The target is a Fido domain-containing protein from Gammaproteobacteria.

Target sequence: MNIISGSCFVLIPKAHAYFIAIHPFGDGNGRVGRALVMVQCLNARLMPPTFDGKNRAMYYATMEHAMAHGRYAPLIRLFYEATERA

Starting minibinder sequence: SLLDQLFSTISDPSLQAIIRDIYLFFEFVPSNPSLSLREVRELFDRFIEDVVAKLPPSRRKITRKRIERVKKTVLREKAESQ

All structures and outcomes here are computed, so each verdict reflects a predicted interface and not a measured affinity.

## Mutant 1: F47→A

The edit F47→A removes a ring from binder helix 3 that rests against target I22. The mutant comes out behind in the prediction, and the starting design remains the parent sequence, the one on which further edits are made. A47 has no lasting contact with the target. Although binder V70 now reaches target I22, this apparently does not make up for the lost hydrophobic bulk.

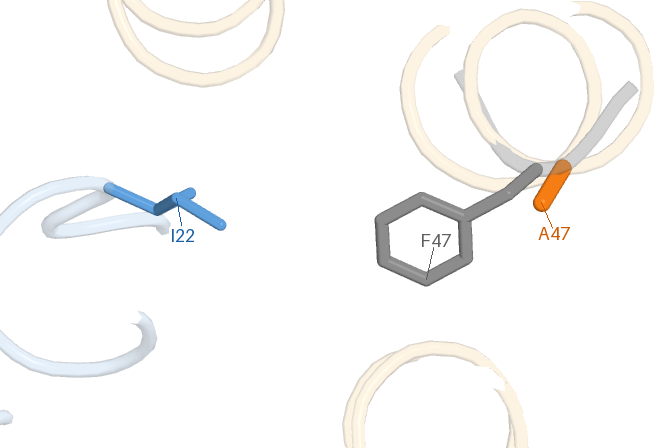
Binder edit F47→A beside target I22, with the old side chain in gray, the new one in orange and target residues in blue. These views use one predicted model apiece and draw its polar contacts as dashes; only those that persist from model to model count as bonds in the text.

## Mutant 2: R59→W

Binder R59, in helix 4, hydrogen-bonds to the backbone of target loop residues H23, P24 and F25, and also lies against F25. With R59→W, the design comes out far behind in the prediction, and the edit is dropped. The binder can no longer be placed reliably on the target. Arginine can donate hydrogen bonds to several backbone carbonyls at once, which a rigid indole probably cannot imitate.

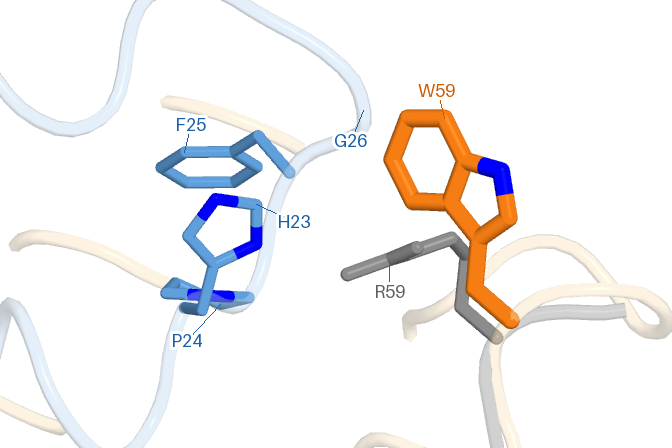
Binder edit R59→W with target H23, P24, F25 and G26.

## Mutant 3: R59→Y

R59→Y replaces the same loop-binding arginine with a smaller ring bearing a hydroxyl. The prediction puts this mutant far behind the parent sequence, which stays in place. Again no dependable binding pose emerges, suggesting that a ring with a single donor cannot supply the reach, charge and hydrogen bonding of arginine.

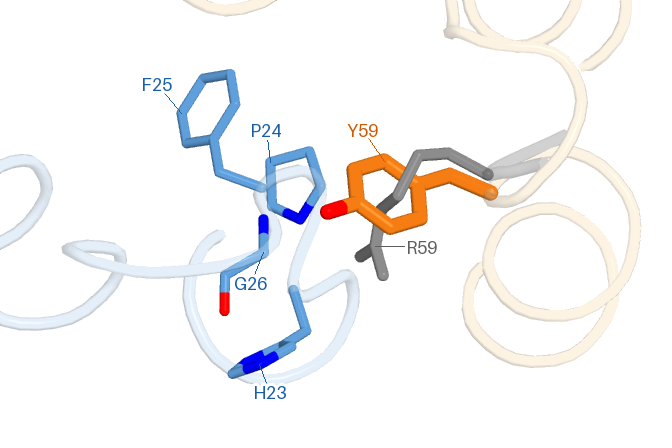
Binder edit R59→Y with target H23, P24, F25 and G26.

## Mutant 4: L2→M, R59→W and T63→M

Here R59→W is joined by L2→M in helix 1, where leucine touches target V39 and L42, and T63→M in helix 4, where threonine touches target P24. The combination comes out far behind in the prediction and is set aside. Its pose is too uncertain to read. R59→W alone does similar damage, so the result says little about either methionine.

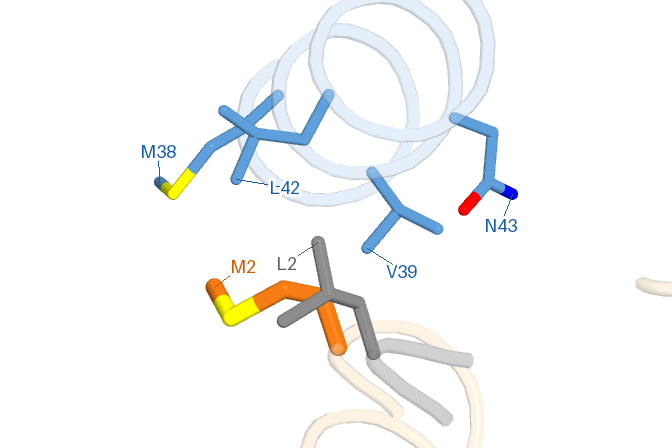
Binder edit L2→M with target M38, V39, L42 and N43.

## Mutant 5: L15→R

L15→R puts a charge in binder helix 2, in place of a leucine that leans on target F25. This mutant comes out ahead in the prediction and becomes the parent sequence. R15 keeps the F25 contact and adds a salt bridge to target D27 and a hydrogen bond to its backbone. Elsewhere, binder R69 gains a hydrogen bond to the backbone of target M67. These bonds may help, or the position may simply suit a polar residue better than leucine.

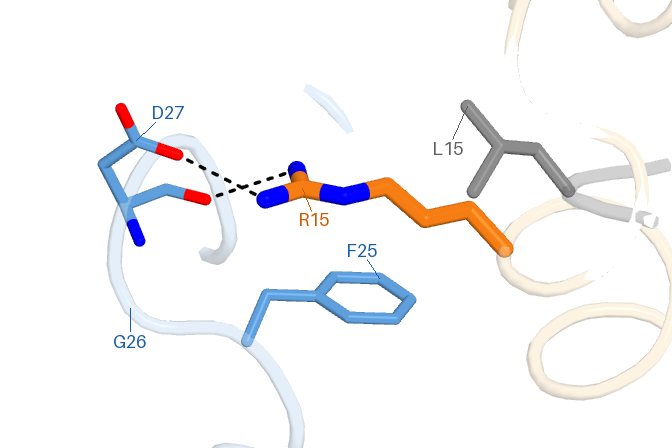
Binder edit L15→R with target F25, G26 and D27.

## Mutant 6: T63→V

Binder T63 sits against target P24, and T63→V exchanges its hydroxyl for a methyl group. The prediction is about level, so the parent sequence is unchanged. V63 still meets P24, with some contacts shifting elsewhere along helix 4. The two side chains have nearly the same shape, and the hydroxyl seems to contribute little.

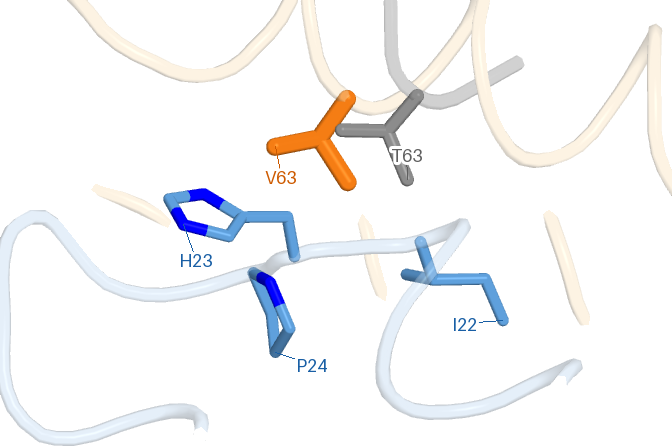
Binder edit T63→V with target I22, H23 and P24.

## Mutant 7: I19→T, Y23→F and T63→V

T63→V, beside target P24, now comes with I19→T and Y23→F in helix 2. Binder I19 contacts target F25, V32 and L36, while binder Y23 contacts target L36 and Q40. The mutant comes out roughly even in the prediction and is not carried forward. F23 keeps the tyrosine's partners, which suggests that the ring provides the packing. T19 retains only L36 and other contacts fall away, so the contacts do not explain why the design holds up.

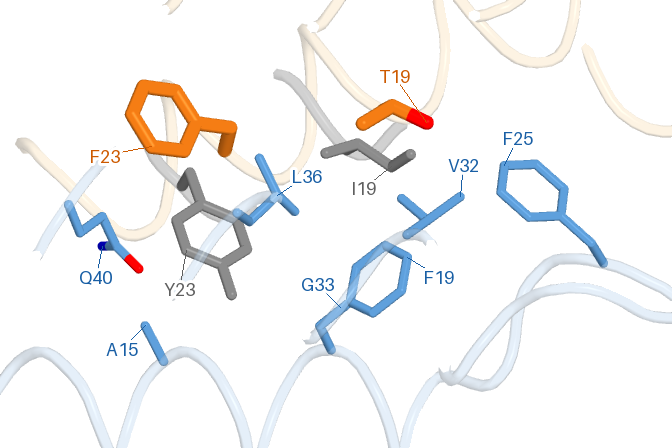
Binder edits I19→T and Y23→F among target residues including F25, V32, L36 and Q40.

## Mutant 8: R66→V

R66→V shortens a helix 4 arginine that lies along target I22 and H23 and hydrogen-bonds to the H23 backbone. In the prediction it falls far behind, and the parent sequence keeps R66. V66 touches only target I22. The losses spread, as binder R59 lets go of target F25 and binder T63 leaves target P24. R66 therefore seems to help seat this whole stretch of helix against the target loop.

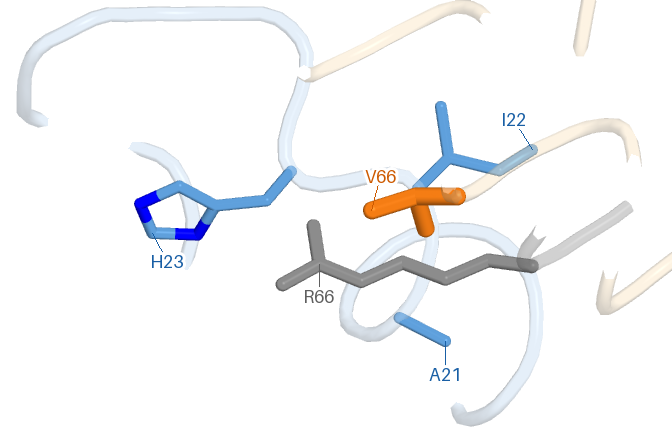
Binder edit R66→V with target A21, I22 and H23.

## Mutant 9: L3→N

In the parent sequence, L3 of helix 1 only grazes target L36 and V39. L3→N makes it polar and comes out about level in the prediction, so leucine stays. N3 forms no persistent contact, and binder L2 and S31 lose touch with target V39 and L11, respectively. These peripheral contacts appear to matter little.

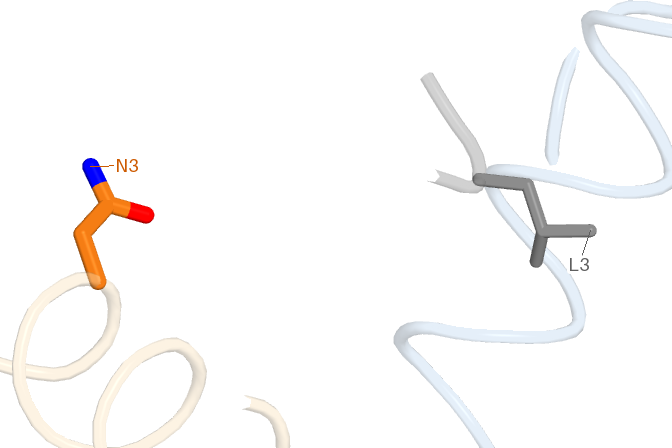
Binder edit L3→N, with the old binder overlaid on the new pose and no target residue near enough to draw.

## Mutant 10: R15→D, P30→L and T63→V

R15→D reverses the charge of the binder residue that touches target F25 and pairs with target D27. P30→L replaces a helix 2 proline with no regular target partner, and T63→V alters the residue against target P24. Together they come out ahead in the prediction, and all three enter the parent sequence.

L30 reaches target L11, A15 and Y18, and binder F47 picks up its contact with target I22 again. D15 keeps F25 but loses the bonds to D27, while V63 stays on P24. The new hydrophobic packing at position 30 is a plausible source of the gain, since T63→V alone was neutral, but P30→L is not isolated here.

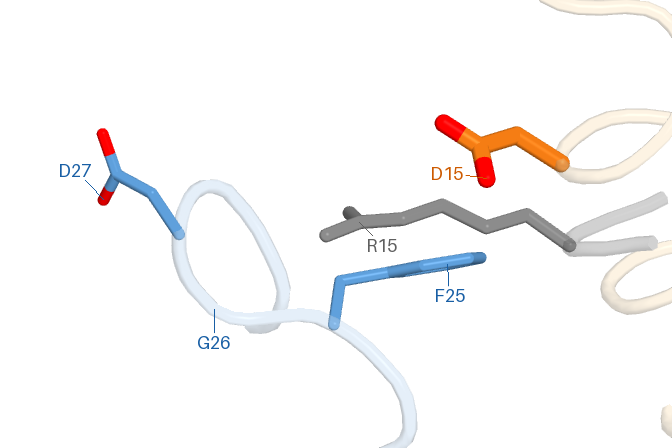
Binder edit R15→D with target F25, G26 and D27.

## Mutant 11: L30→F

L30→F enlarges the binder leucine that nestles against target L11, A15 and Y18. The prediction places it behind the parent sequence, and leucine is retained. F30 touches target L11, K14 and Y18 but no longer A15, and the salt bridge between binder E77 and target K14 disappears. The flat ring probably fits less well beside the small alanine and may disturb the lysine.

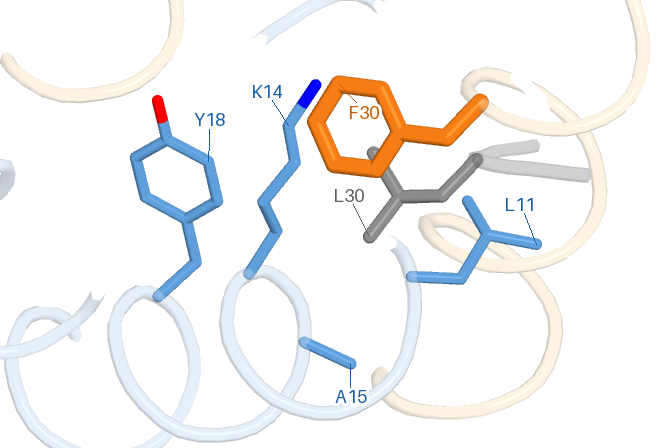
Binder edit L30→F with target L11, K14, A15 and Y18.

## Mutant 12: L6→I, T9→D and R66→W

In helix 1, L6→I reshapes a residue touching target A35 and L36, and T9→D adds charge where there is no stable target contact. R66→W replaces the arginine on target I22 and H23. This mutant comes out far behind in the prediction, and none of its edits is kept. It has no trustworthy pose. Loss of R66 is the likeliest cause, given R66→V, though the helix 1 edits could contribute.

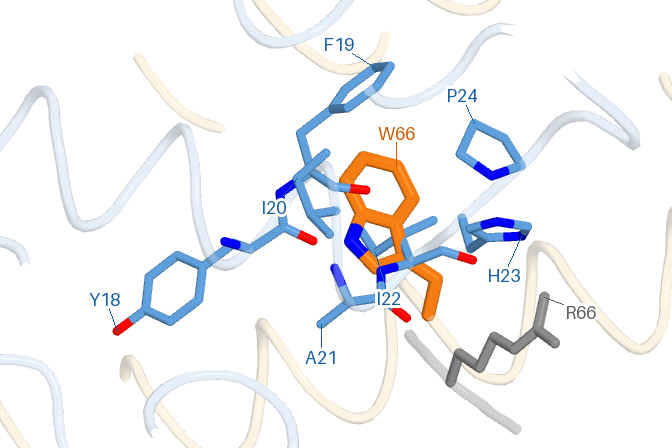
Binder edit R66→W, overlaid on the parent's pose, with target residues Y18 through P24.

## Mutant 13: D15→Q

D15→Q removes the negative charge from the binder residue next to target F25. The two designs come out about even in the prediction, and D15 stays. Glutamine makes the same F25 contact. If aspartate were strongly repelled by target D27, neutralizing it should help, so any such penalty is probably small.

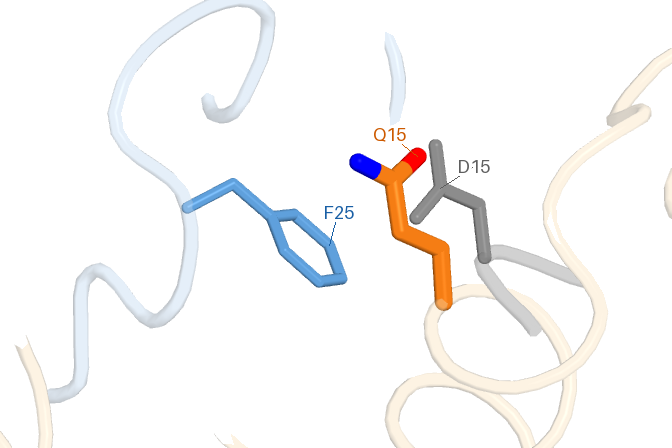
Binder edit D15→Q with target F25.

## Mutant 14: R66→L

R66→L offers a hydrophobic side chain longer than valine where arginine contacts target I22 and bonds to the H23 backbone. It lands far behind in the prediction and is discarded. No convincing placement of the binder is found. Valine and leucine both lack arginine's long reach and hydrogen-bonding tip, so hydrophobic packing alone appears insufficient here.

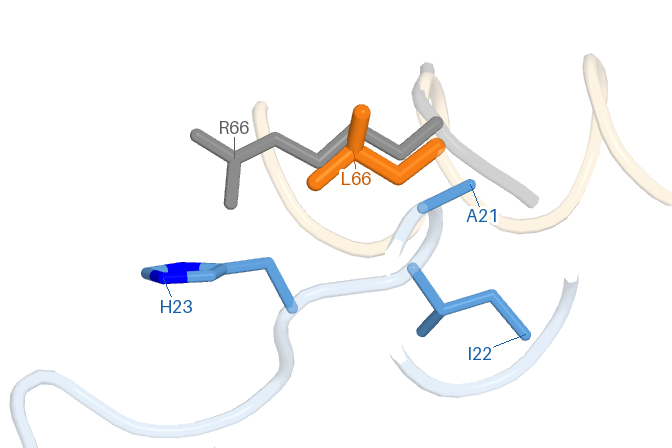
Binder edit R66→L, overlaid on the parent's pose, with target A21, I22 and H23.

## Mutant 15: F7→L

F7→L trims a helix 1 residue that makes no sustained contact with the target. The mutant comes out ahead in the prediction and takes over as the parent sequence. L7 does not engage the target either, but binder Y23 now reaches target V39 and binder L30 reaches target K14. The effect looks indirect, perhaps through the way the binder's helices settle together; contacts at position 7 do not explain it.

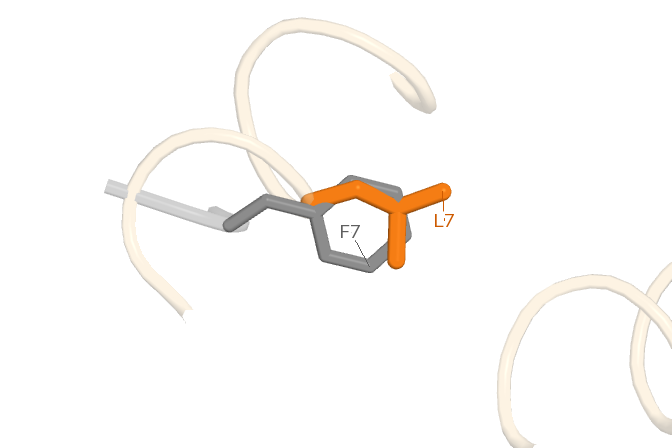
Binder edit F7→L, with no target residue near enough to draw.

## Mutant 16: D15→K

D15→K returns a positive charge to the binder position that touches target F25, near target D27. The prediction shows little difference, and the parent sequence stands. K15 rests on F25 without forming a salt bridge, while binder Y23 loses target L36 and binder L30 loses target K14. With aspartate, glutamine and lysine faring alike, charge by itself seems unimportant here.

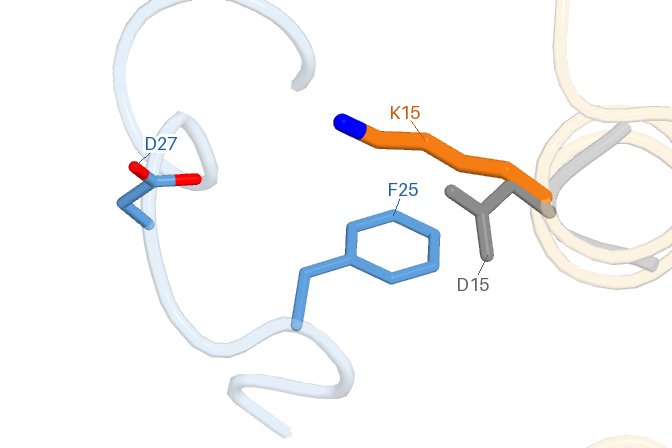
Binder edit D15→K with target F25 and D27.

## Mutant 17: L6→M

L6→M gives helix 1 a longer, more flexible side chain where leucine contacts target A35, L36 and V39. It comes out about level in the prediction and is not adopted. M6 keeps those partners and adds target V32. Leucine may already cover this patch adequately, or the cost of ordering methionine may offset the extra contact.

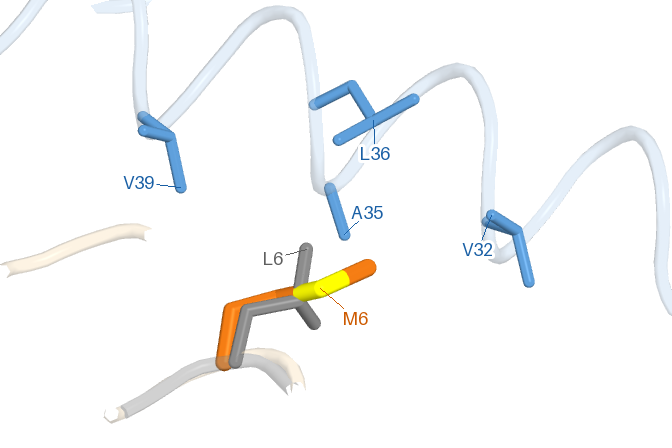
Binder edit L6→M with target V32, A35, L36 and V39.

## What the target wants from a binder

The best design overall is mutant 15, which differs from the start by F7→L, L15→D, P30→L and T63→V. It comes out far ahead of the start in the prediction, with a confidently modelled interface.

Its sequence: SLLDQLLSTISDPSDQAIIRDIYLFFEFVLSNPSLSLREVRELFDRFIEDVVAKLPPSRRKIVRKRIERVKKTVLREKAESQ

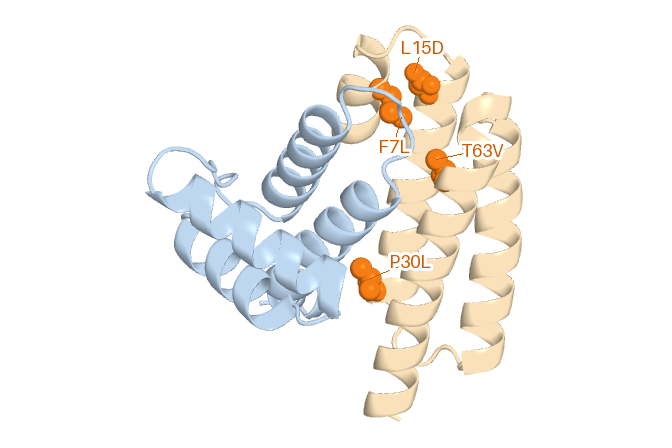
The whole final complex, with the target in pale blue, the binder in pale orange and side chains that differ from the start as orange spheres.

Above all, the predictions favor arginine at binder positions 59 and 66, where it hydrogen-bonds to the backbone of the target loop from H23 to F25. Every replacement tried, whether aromatic or aliphatic, comes out far behind.

Around these anchors they favor a broad hydrophobic surface. Binder I18, I19, I22 and V63 cover the region around target P24 and F25, while binder F26, F47 and I67 gather on target I22. Binder L2, L6 and Y23 line the target helix bearing L36 and V39. Binder V70 and V74 meet target Y18, and binder E77 pairs with target K14. Many of these roles rest on modelled contacts alone. Single edits support a large hydrophobic residue at 47, leucine over phenylalanine at 30, and leucine over phenylalanine at 7, away from direct contact.

The predictions leave more freedom at other binder positions, accepting polar residues of either charge at 15, leucine or asparagine at 3, leucine or methionine at 6, and threonine or valine at 63. They argue against trading either anchoring arginine for a hydrophobic residue, cutting F47 back to alanine, or crowding position 30 with phenylalanine.